A tyrosine on a helix of the target, a DUF1805 domain-containing protein, sits in the middle of the site this nanobody covers. Its ring offers a broad surface to lean on, and its hydroxyl can make hydrogen bonds. All structures and binding effects described here come from computation, not experiment.

Target sequence: MQHLTIPLEKRMADGYSIPVGGVHLIFVTAGDGLIGCGAFDIAALEKFGVPAAKMQAMTGPAITSIEEILYAEVKEANTHAVGKGIVKGMIGKEALELL

Starting nanobody: QVQLVESGGGVVQPGRSLRLSCAASGFTSDLYLMGWYRQAPGKQRELVASIWSLLGTTNYADSVKGRFTISRDNSKNTMYLQMNSLKPEDTAVYYCAKQVYRRGKRKIYWGQGTQVTVSS

Structure prediction before any mutation:
Amino acid sequence: MQHLTIPLEKRMADGYSIPVGGVHLIFVTAGDGLIGCGAFDIAALEKFGVPAAKMQAMTGPAITSIEEILYAEVKEANTHAVGKGIVKGMIGKEALELL
Amino acid sequence: QVQLVESGGGVVQPGRSLRLSCAASGFTSDLYLMGWYRQAPGKQRELVASIWSLLGTTNYADSVKGRFTISRDNSKNTMYLQMNSLKPEDTAVYYCAKQVYRRGKRKIYWGQGTQVTVSS
Repeated sequence: MQHLTIPLEKRMADGYSIPVGGVHLIFVTAGDGLIGCGAFDIAALEKFGVPAAKMQAMTGPAITSIEEILYAEVKEANTHAVGKGIVKGMIGKEALELL
Repeated sequence: QVQLVESGGGVVQPGRSLRLSCAASGFTSDLYLMGWYRQAPGKQRELVASIWSLLGTTNYADSVKGRFTISRDNSKNTMYLQMNSLKPEDTAVYYCAKQVYRRGKRKIYWGQGTQVTVSS
């Protein structure tokens, strides 16, 4: 498991990369929510009140590093994330700043 | 105007080293990926190494891991590629690239290229 702290304007976020069956589960938490790679079930997170966005890889078929997710674009955001102003196409770092 | 200028290419014997530089000017974004690509005759351009702007995370092609090192000097707006233990198969034109990210947009800028020739 890899962990990095990520400086944002208002706070520190926490990025994680967890190896799972030959791929990496990658996500960054900030405030009460997260942005995550394509493996995340943001509809399930919505049921628990967690603002979450699923990110689209920009350099290949999958996001492969914690820092890469900051440059990825929002593919889908759940209701709570939309309520914070997160929209499709938003850059990951910008979405984190809103969480 | 934005500009990327490569330098440091040349002709060297196998096993020797070269250091490539890429000076960037006119860019204003903090969100970018810089990298080195190479293209050998008759082949597609391929990524060699890259470095992200915010945290400095690096990535390398398998063929260069352990031999090449990418780095940045933010005070000079310059990216470097240290190429050690050069092999004939490293012969190519090396291009500096900068990929800039903005909401809803992504744009890649290329330098002119610098020739690296490793002759046995």

That tyrosine is the target's Y71. The binder surrounds it with L31 from CDR1, W52, S53 and L54 from CDR2, and Y101 from CDR3. Nearby, the target's E67 forms backbone hydrogen bonds with binder positions 54 to 57.

Round 1 pairs L55→H in CDR2 with R106→F in CDR3, and the predicted affinity comes out behind that of the starting design, which remains the running best. L55 rests against the target's E67, while R106 hydrogen-bonds to the backbone of target M58. Phenylalanine cannot make that side-chain bond, but the variant has no reliable pose, and either mutation could be responsible.

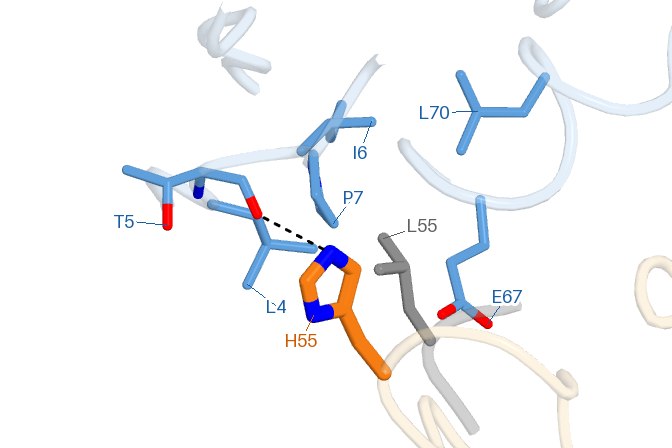
L55→H near target P7, E67 and L70, with the old side chain gray, the new one orange and the target's residues blue. Throughout, dashed lines are the polar contacts of just the one model drawn; only those that persist from model to model count as bonds in the text.

Round 2 combines L54→F and T57→I in CDR2, a change computed to reduce affinity. L54 lies against target L70, Y71 and K93, and T57 hydrogen-bonds to target E67. The new contacts are uncertain, though isoleucine would put a bulkier, nonpolar group beside a carboxylate where threonine offers a hydroxyl.

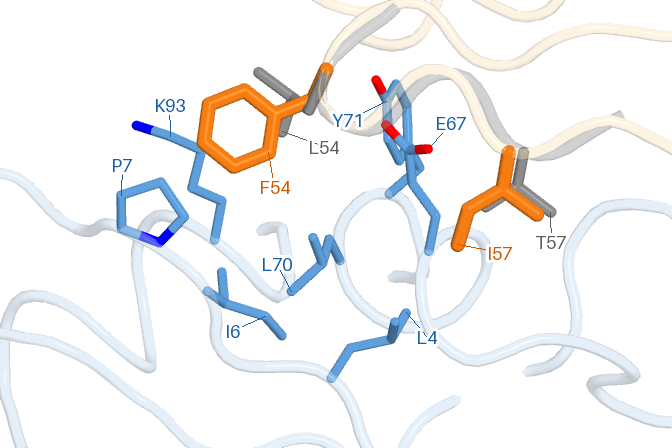
L54→F and T57→I with target E67, L70, Y71 and K93.

Round 3 brings L31→M, S53→V and L54→H, which together appear to disfavor binding in the model. All three original residues touch the target's Y71, and valine lacks the hydroxyl with which S53 bonds to it. That is a plausible cost, but no trustworthy pose emerges and the mutations cannot be separated.

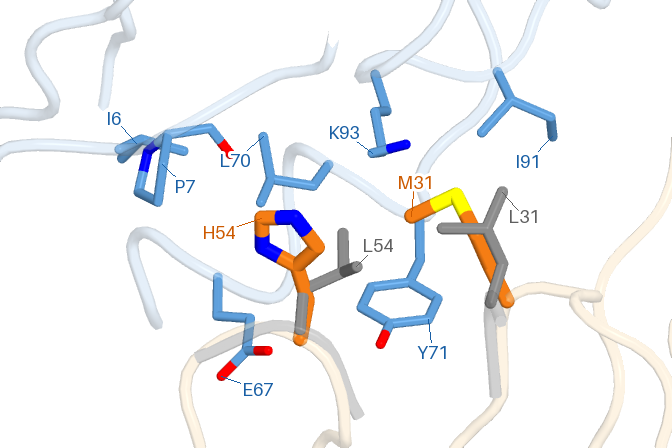
L54→H and L31→M around target L70, Y71, I91 and K93.

In round 4, L31→I, Y32→L and R106→Y yield a binder predicted to grip less firmly than the running best. In CDR1, L31 leans on target Y71 and Y32 only grazes it. Replacing R106 again puts its bond to the target's M58 backbone at risk, although the variant is too uncertainly placed to confirm this.

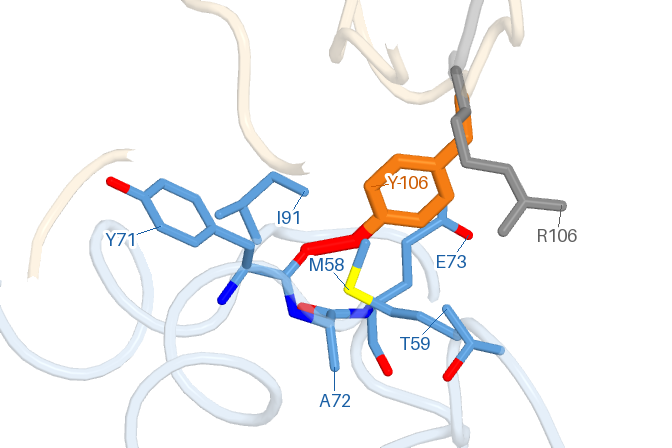
R106→Y near target M58, Y71, E73 and I91.

Round 5 makes L31→N alone, which weakens the modelled association relative to the running best. Asparagine is close to leucine in size but polar. With no dependable pose, it is only an inference that the target's Y71 prefers a nonpolar neighbor here.

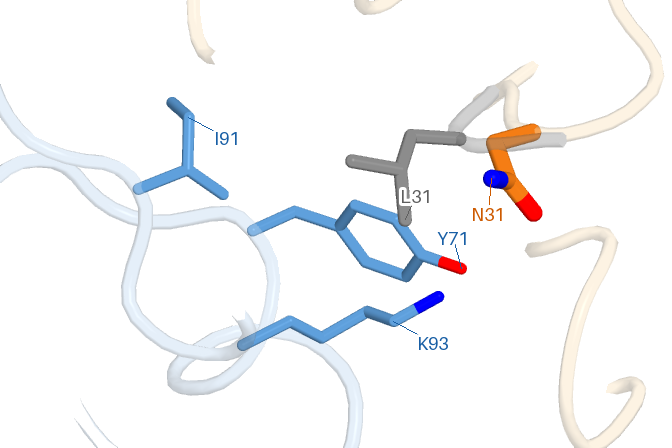
L31→N beside target Y71, I91 and K93.

Round 6 tries R103→E in CDR3, and the predicted affinity falls behind, so the starting design is still the running best. R103 brushes target V87, G89, M90, I91 and E94. A glutamate might be repelled by the target's E94, though the model cannot place this variant with confidence.

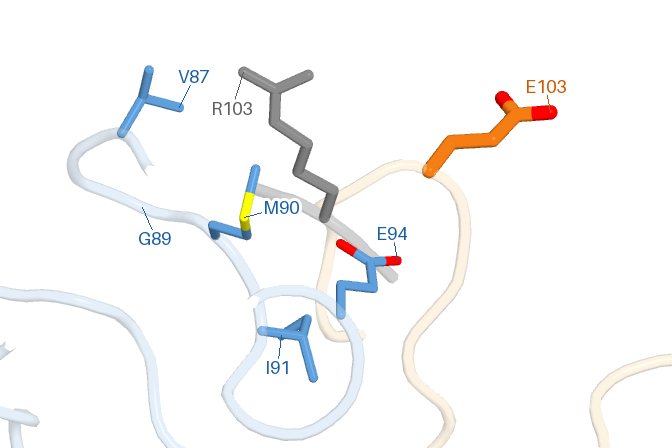
R103→E, laid onto the earlier design's pose, near target V87, M90, I91 and E94.

Round 7 tests L54→F by itself, and it is computed to be an affinity-enhancing change, giving a new running best. F54 keeps leucine's contacts with target L70 and K93 and its backbone hydrogen bonds to target E67 and Y71. Its packing shifts from the target's Y71 to P7, suggesting that the larger ring spans the nonpolar surface between helix and strand better. The result also points to T57→I as the liability in round 2.

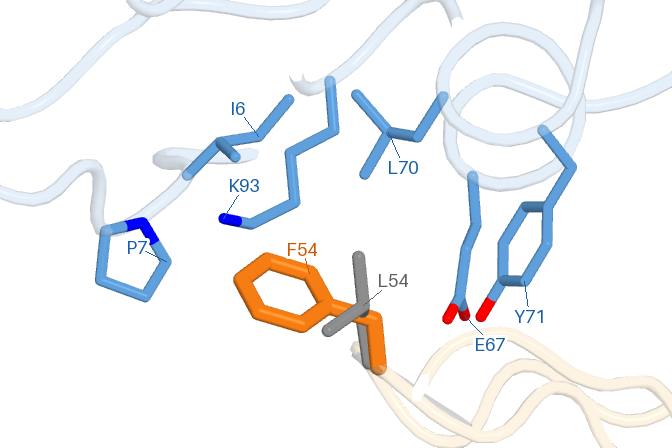
L54→F among target I6, P7, L70, Y71 and K93.

Round 8 introduces W52→Y, S53→N and R103→Y, which as a set appear to favor binding in the model and are all carried forward. Y52 keeps tryptophan's contacts with target E67, E68 and Y71 and adds M58. N53 preserves the hydrogen bonds to target Y71, and the binder's F54 now settles against that residue too. Y103 has no lasting contact, where arginine had only glancing ones. A snugger CDR2 is a reasonable reading, but no single mutation can claim the gain.

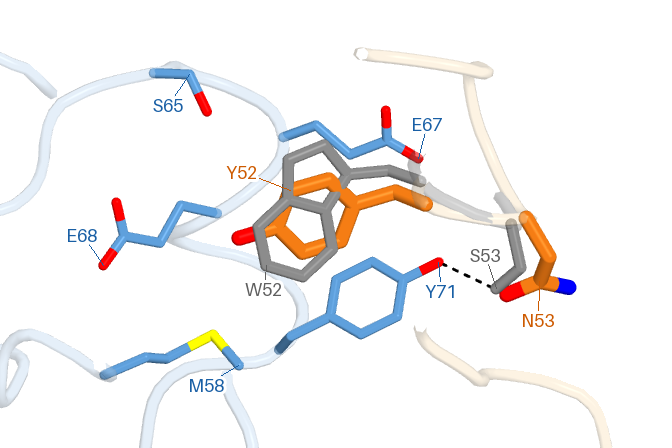
W52→Y and S53→N with target M58, E67, E68 and Y71.

In round 9, L31→M and G56→H yield a binder expected to grip about as firmly as the running best, and neither is kept. M31 extends leucine's contacts with target Y71 and K93 to L70 and I91, while H56 retains the backbone bond to target E67. Elsewhere, the binder's Y103 meets target V87, G89 and M90, but its Y52 loses target M58. Touching more of the target does not necessarily improve the prediction.

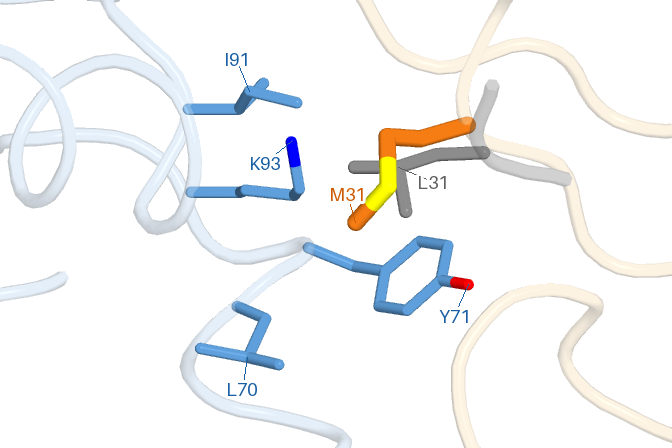
L31→M beside target L70, Y71, I91 and K93.

Round 10 applies N53→S and I108→T, which weaken the predicted association and are dropped. Serine hydrogen-bonds to target Y71 just as asparagine does, and position 108 in CDR3 has no stable target contact with either side chain. The contacts do not explain this loss.

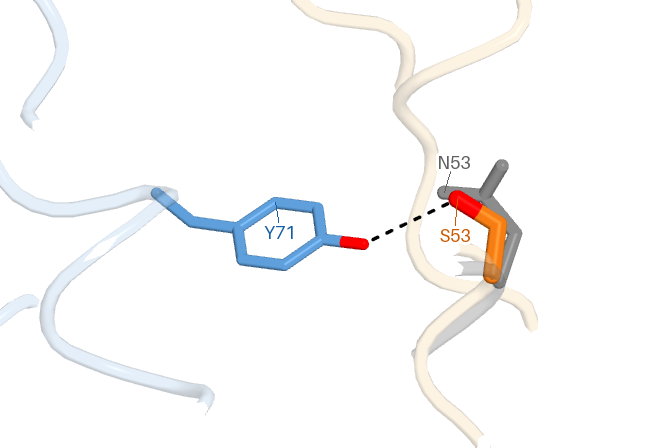
N53→S next to target Y71.

Round 11 joins T57→G with K105→D, and the computed affinity comes out ahead, so both enter the running best. G57 gives up threonine's side-chain bond and packing with target E67 but keeps the backbone bond. The binder's F54 reaches target I6 while losing its backbone bond to target E67, and its Y103 comes to rest on target V87 and G89. Position 105 makes no persistent contact before or after.

Glycine may let CDR2 settle differently, which would fit the poor showing of bulky isoleucine at 57 and suggests that the missing hydroxyl was not the whole problem there. The charge reversal at 105 could also contribute.

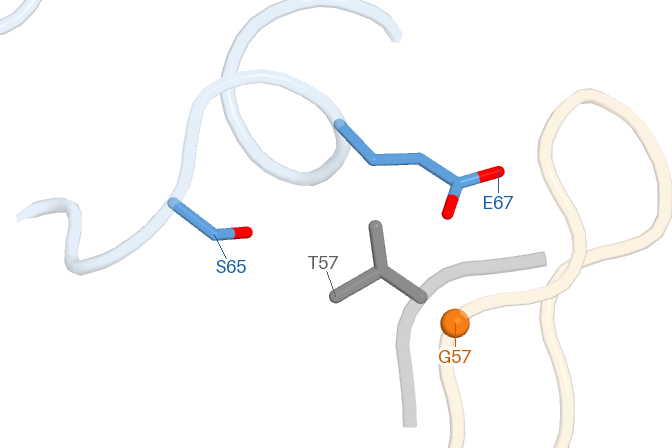
T57→G near target S65 and E67.

Round 12 makes D30→G and L33→I in CDR1, a change predicted to enhance affinity, and both are kept. D30 sits near the like-charged E9 of the target, and glycine removes that pairing. I33 presses on target Y71, which leucine did not steadily reach. The binder's R106 also gains contact with target E73 and a hydrogen bond to the backbone of target G89. Relieved repulsion and closer packing may both help.

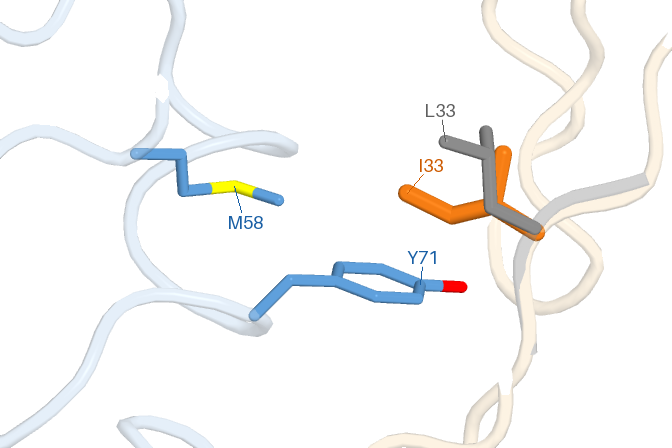
L33→I with target M58 and Y71.

Round 13 brings Y52→V, F54→D and Y103→T, which together appear to disfavor binding strongly in the model. Each removes an aromatic ring: Y52 from target E67, E68 and Y71, F54 from the patch around target I6, P7 and L70, and Y103 from target V87, G89 and M90. No reliable pose remains. Smaller side chains probably leave gaps, and aspartate would bring a charge to a largely nonpolar surface.

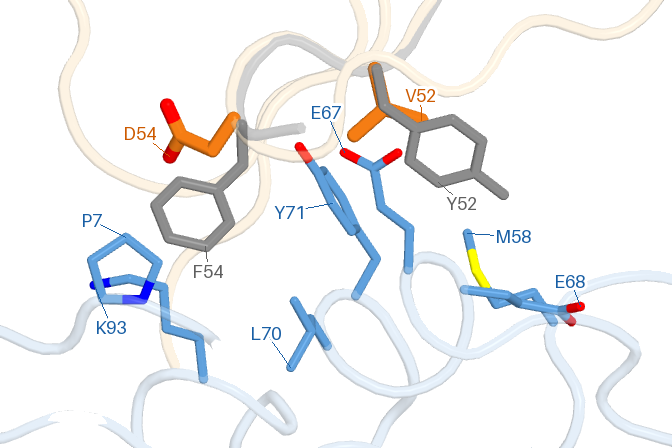
F54→D and Y52→V, laid onto the earlier design's pose, with target P7, E67, E68, L70 and Y71.

In round 14, I33→S, L55→H and R102→H yield a binder predicted to grip far less firmly than the running best. I33 and L55 supply nonpolar contact with target Y71 and E67 respectively, whereas R102 only skims target I91 and E94. Making the first two polar is the likelier cost, and L55→H was also part of the loss in round 1. It is never tested alone, however, and the new contacts are unresolved.

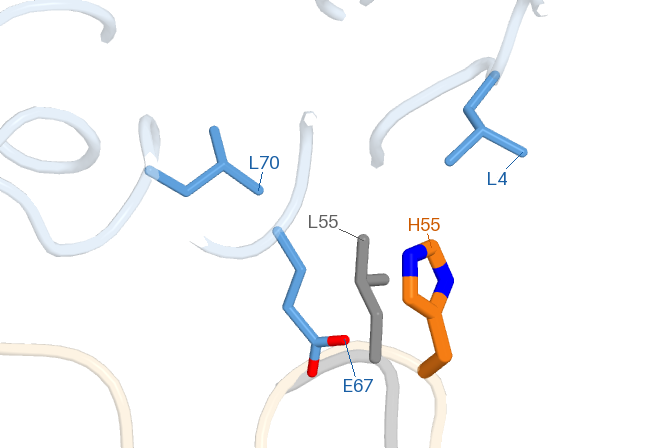
L55→H near target L4, E67 and L70.

Round 15 combines I33→M, Y52→W and F54→R, which greatly weaken the modelled association relative to the running best. All three original residues contact target Y71, and the variant cannot be confidently placed. Tryptophan was accommodated at 52 in earlier designs, so suspicion falls more on a charged arginine beside target I6, P7 and L70, or on the altered shape at 33.

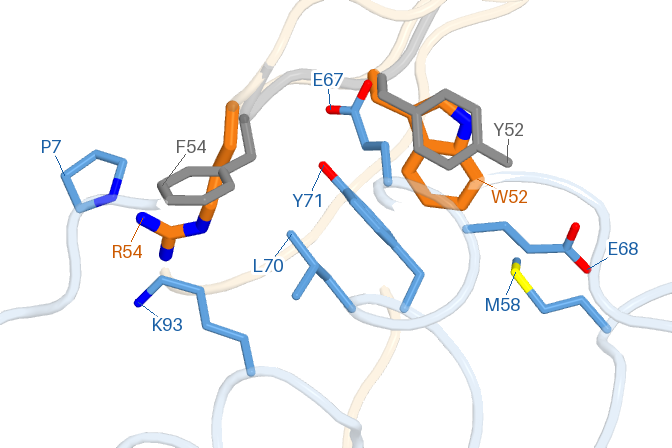
F54→R and Y52→W, laid onto the earlier design's pose, with target P7, E67, L70, Y71 and K93.

Round 16 tries Y103→V alone, and its predicted affinity comes out behind the running best. Y103 lies along target V87, G89 and M90 and makes a backbone hydrogen bond with target E94. Valine manages only a faint touch on that glutamate, so it is probably too short to cover the loop.

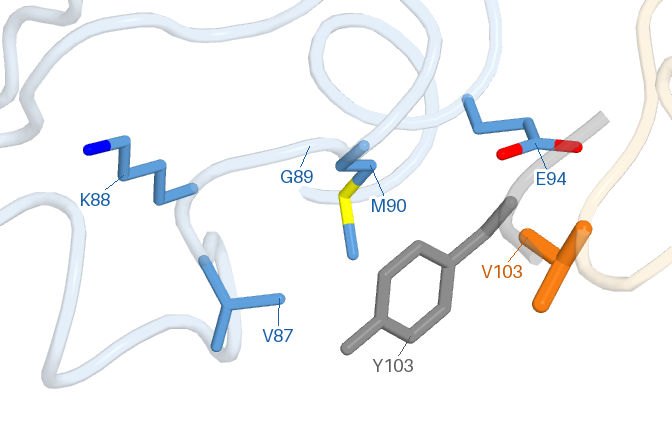
Y103→V beside target V87, G89, M90 and E94.

The best design overall is the one from round 12, carrying D30→G, L33→I, W52→Y, S53→N, L54→F, T57→G, R103→Y and K105→D. It is predicted to bind far better than the start, and its interface is modelled with confidence.

Final sequence: QVQLVESGGGVVQPGRSLRLSCAASGFTSGLYIMGWYRQAPGKQRELVASIYNFLGGTNYADSVKGRFTISRDNSKNTMYLQMNSLKPEDTAVYYCAKQVYRYGDRKIYWGQGTQVTVSS

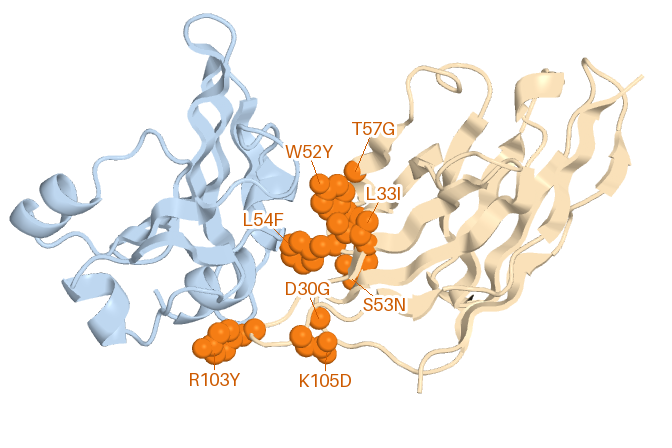
The whole final complex, with the target pale blue, the binder pale orange and the side chains that differ from the start as orange spheres.

The predictions favor a binder that encloses the target's Y71, using nonpolar side chains at 31 and 33, aromatic rings at 52, 54 and 101, and a hydrogen-bonding side chain such as asparagine at 53. They favor holding target E67 through backbone bonds from 55 to 57, with leucine at 55 and glycine at 57 in the best design. In CDR3, tyrosine at 103 covers the target's V87, G89 and M90, and arginine at 106 forms a salt bridge with target E73 and bonds to the backbone of target G89.

The clearest predicted preferences, those isolated by a single difference, are for phenylalanine over leucine at 54 and against asparagine at 31, isoleucine at 57, and valine or glutamate at 103. Combined mutations suggest, less firmly, avoiding a charge at 54, polar replacements at 33 and 55, an aromatic ring in place of the binder's R106, and an acidic side chain at 30 near the target's E9.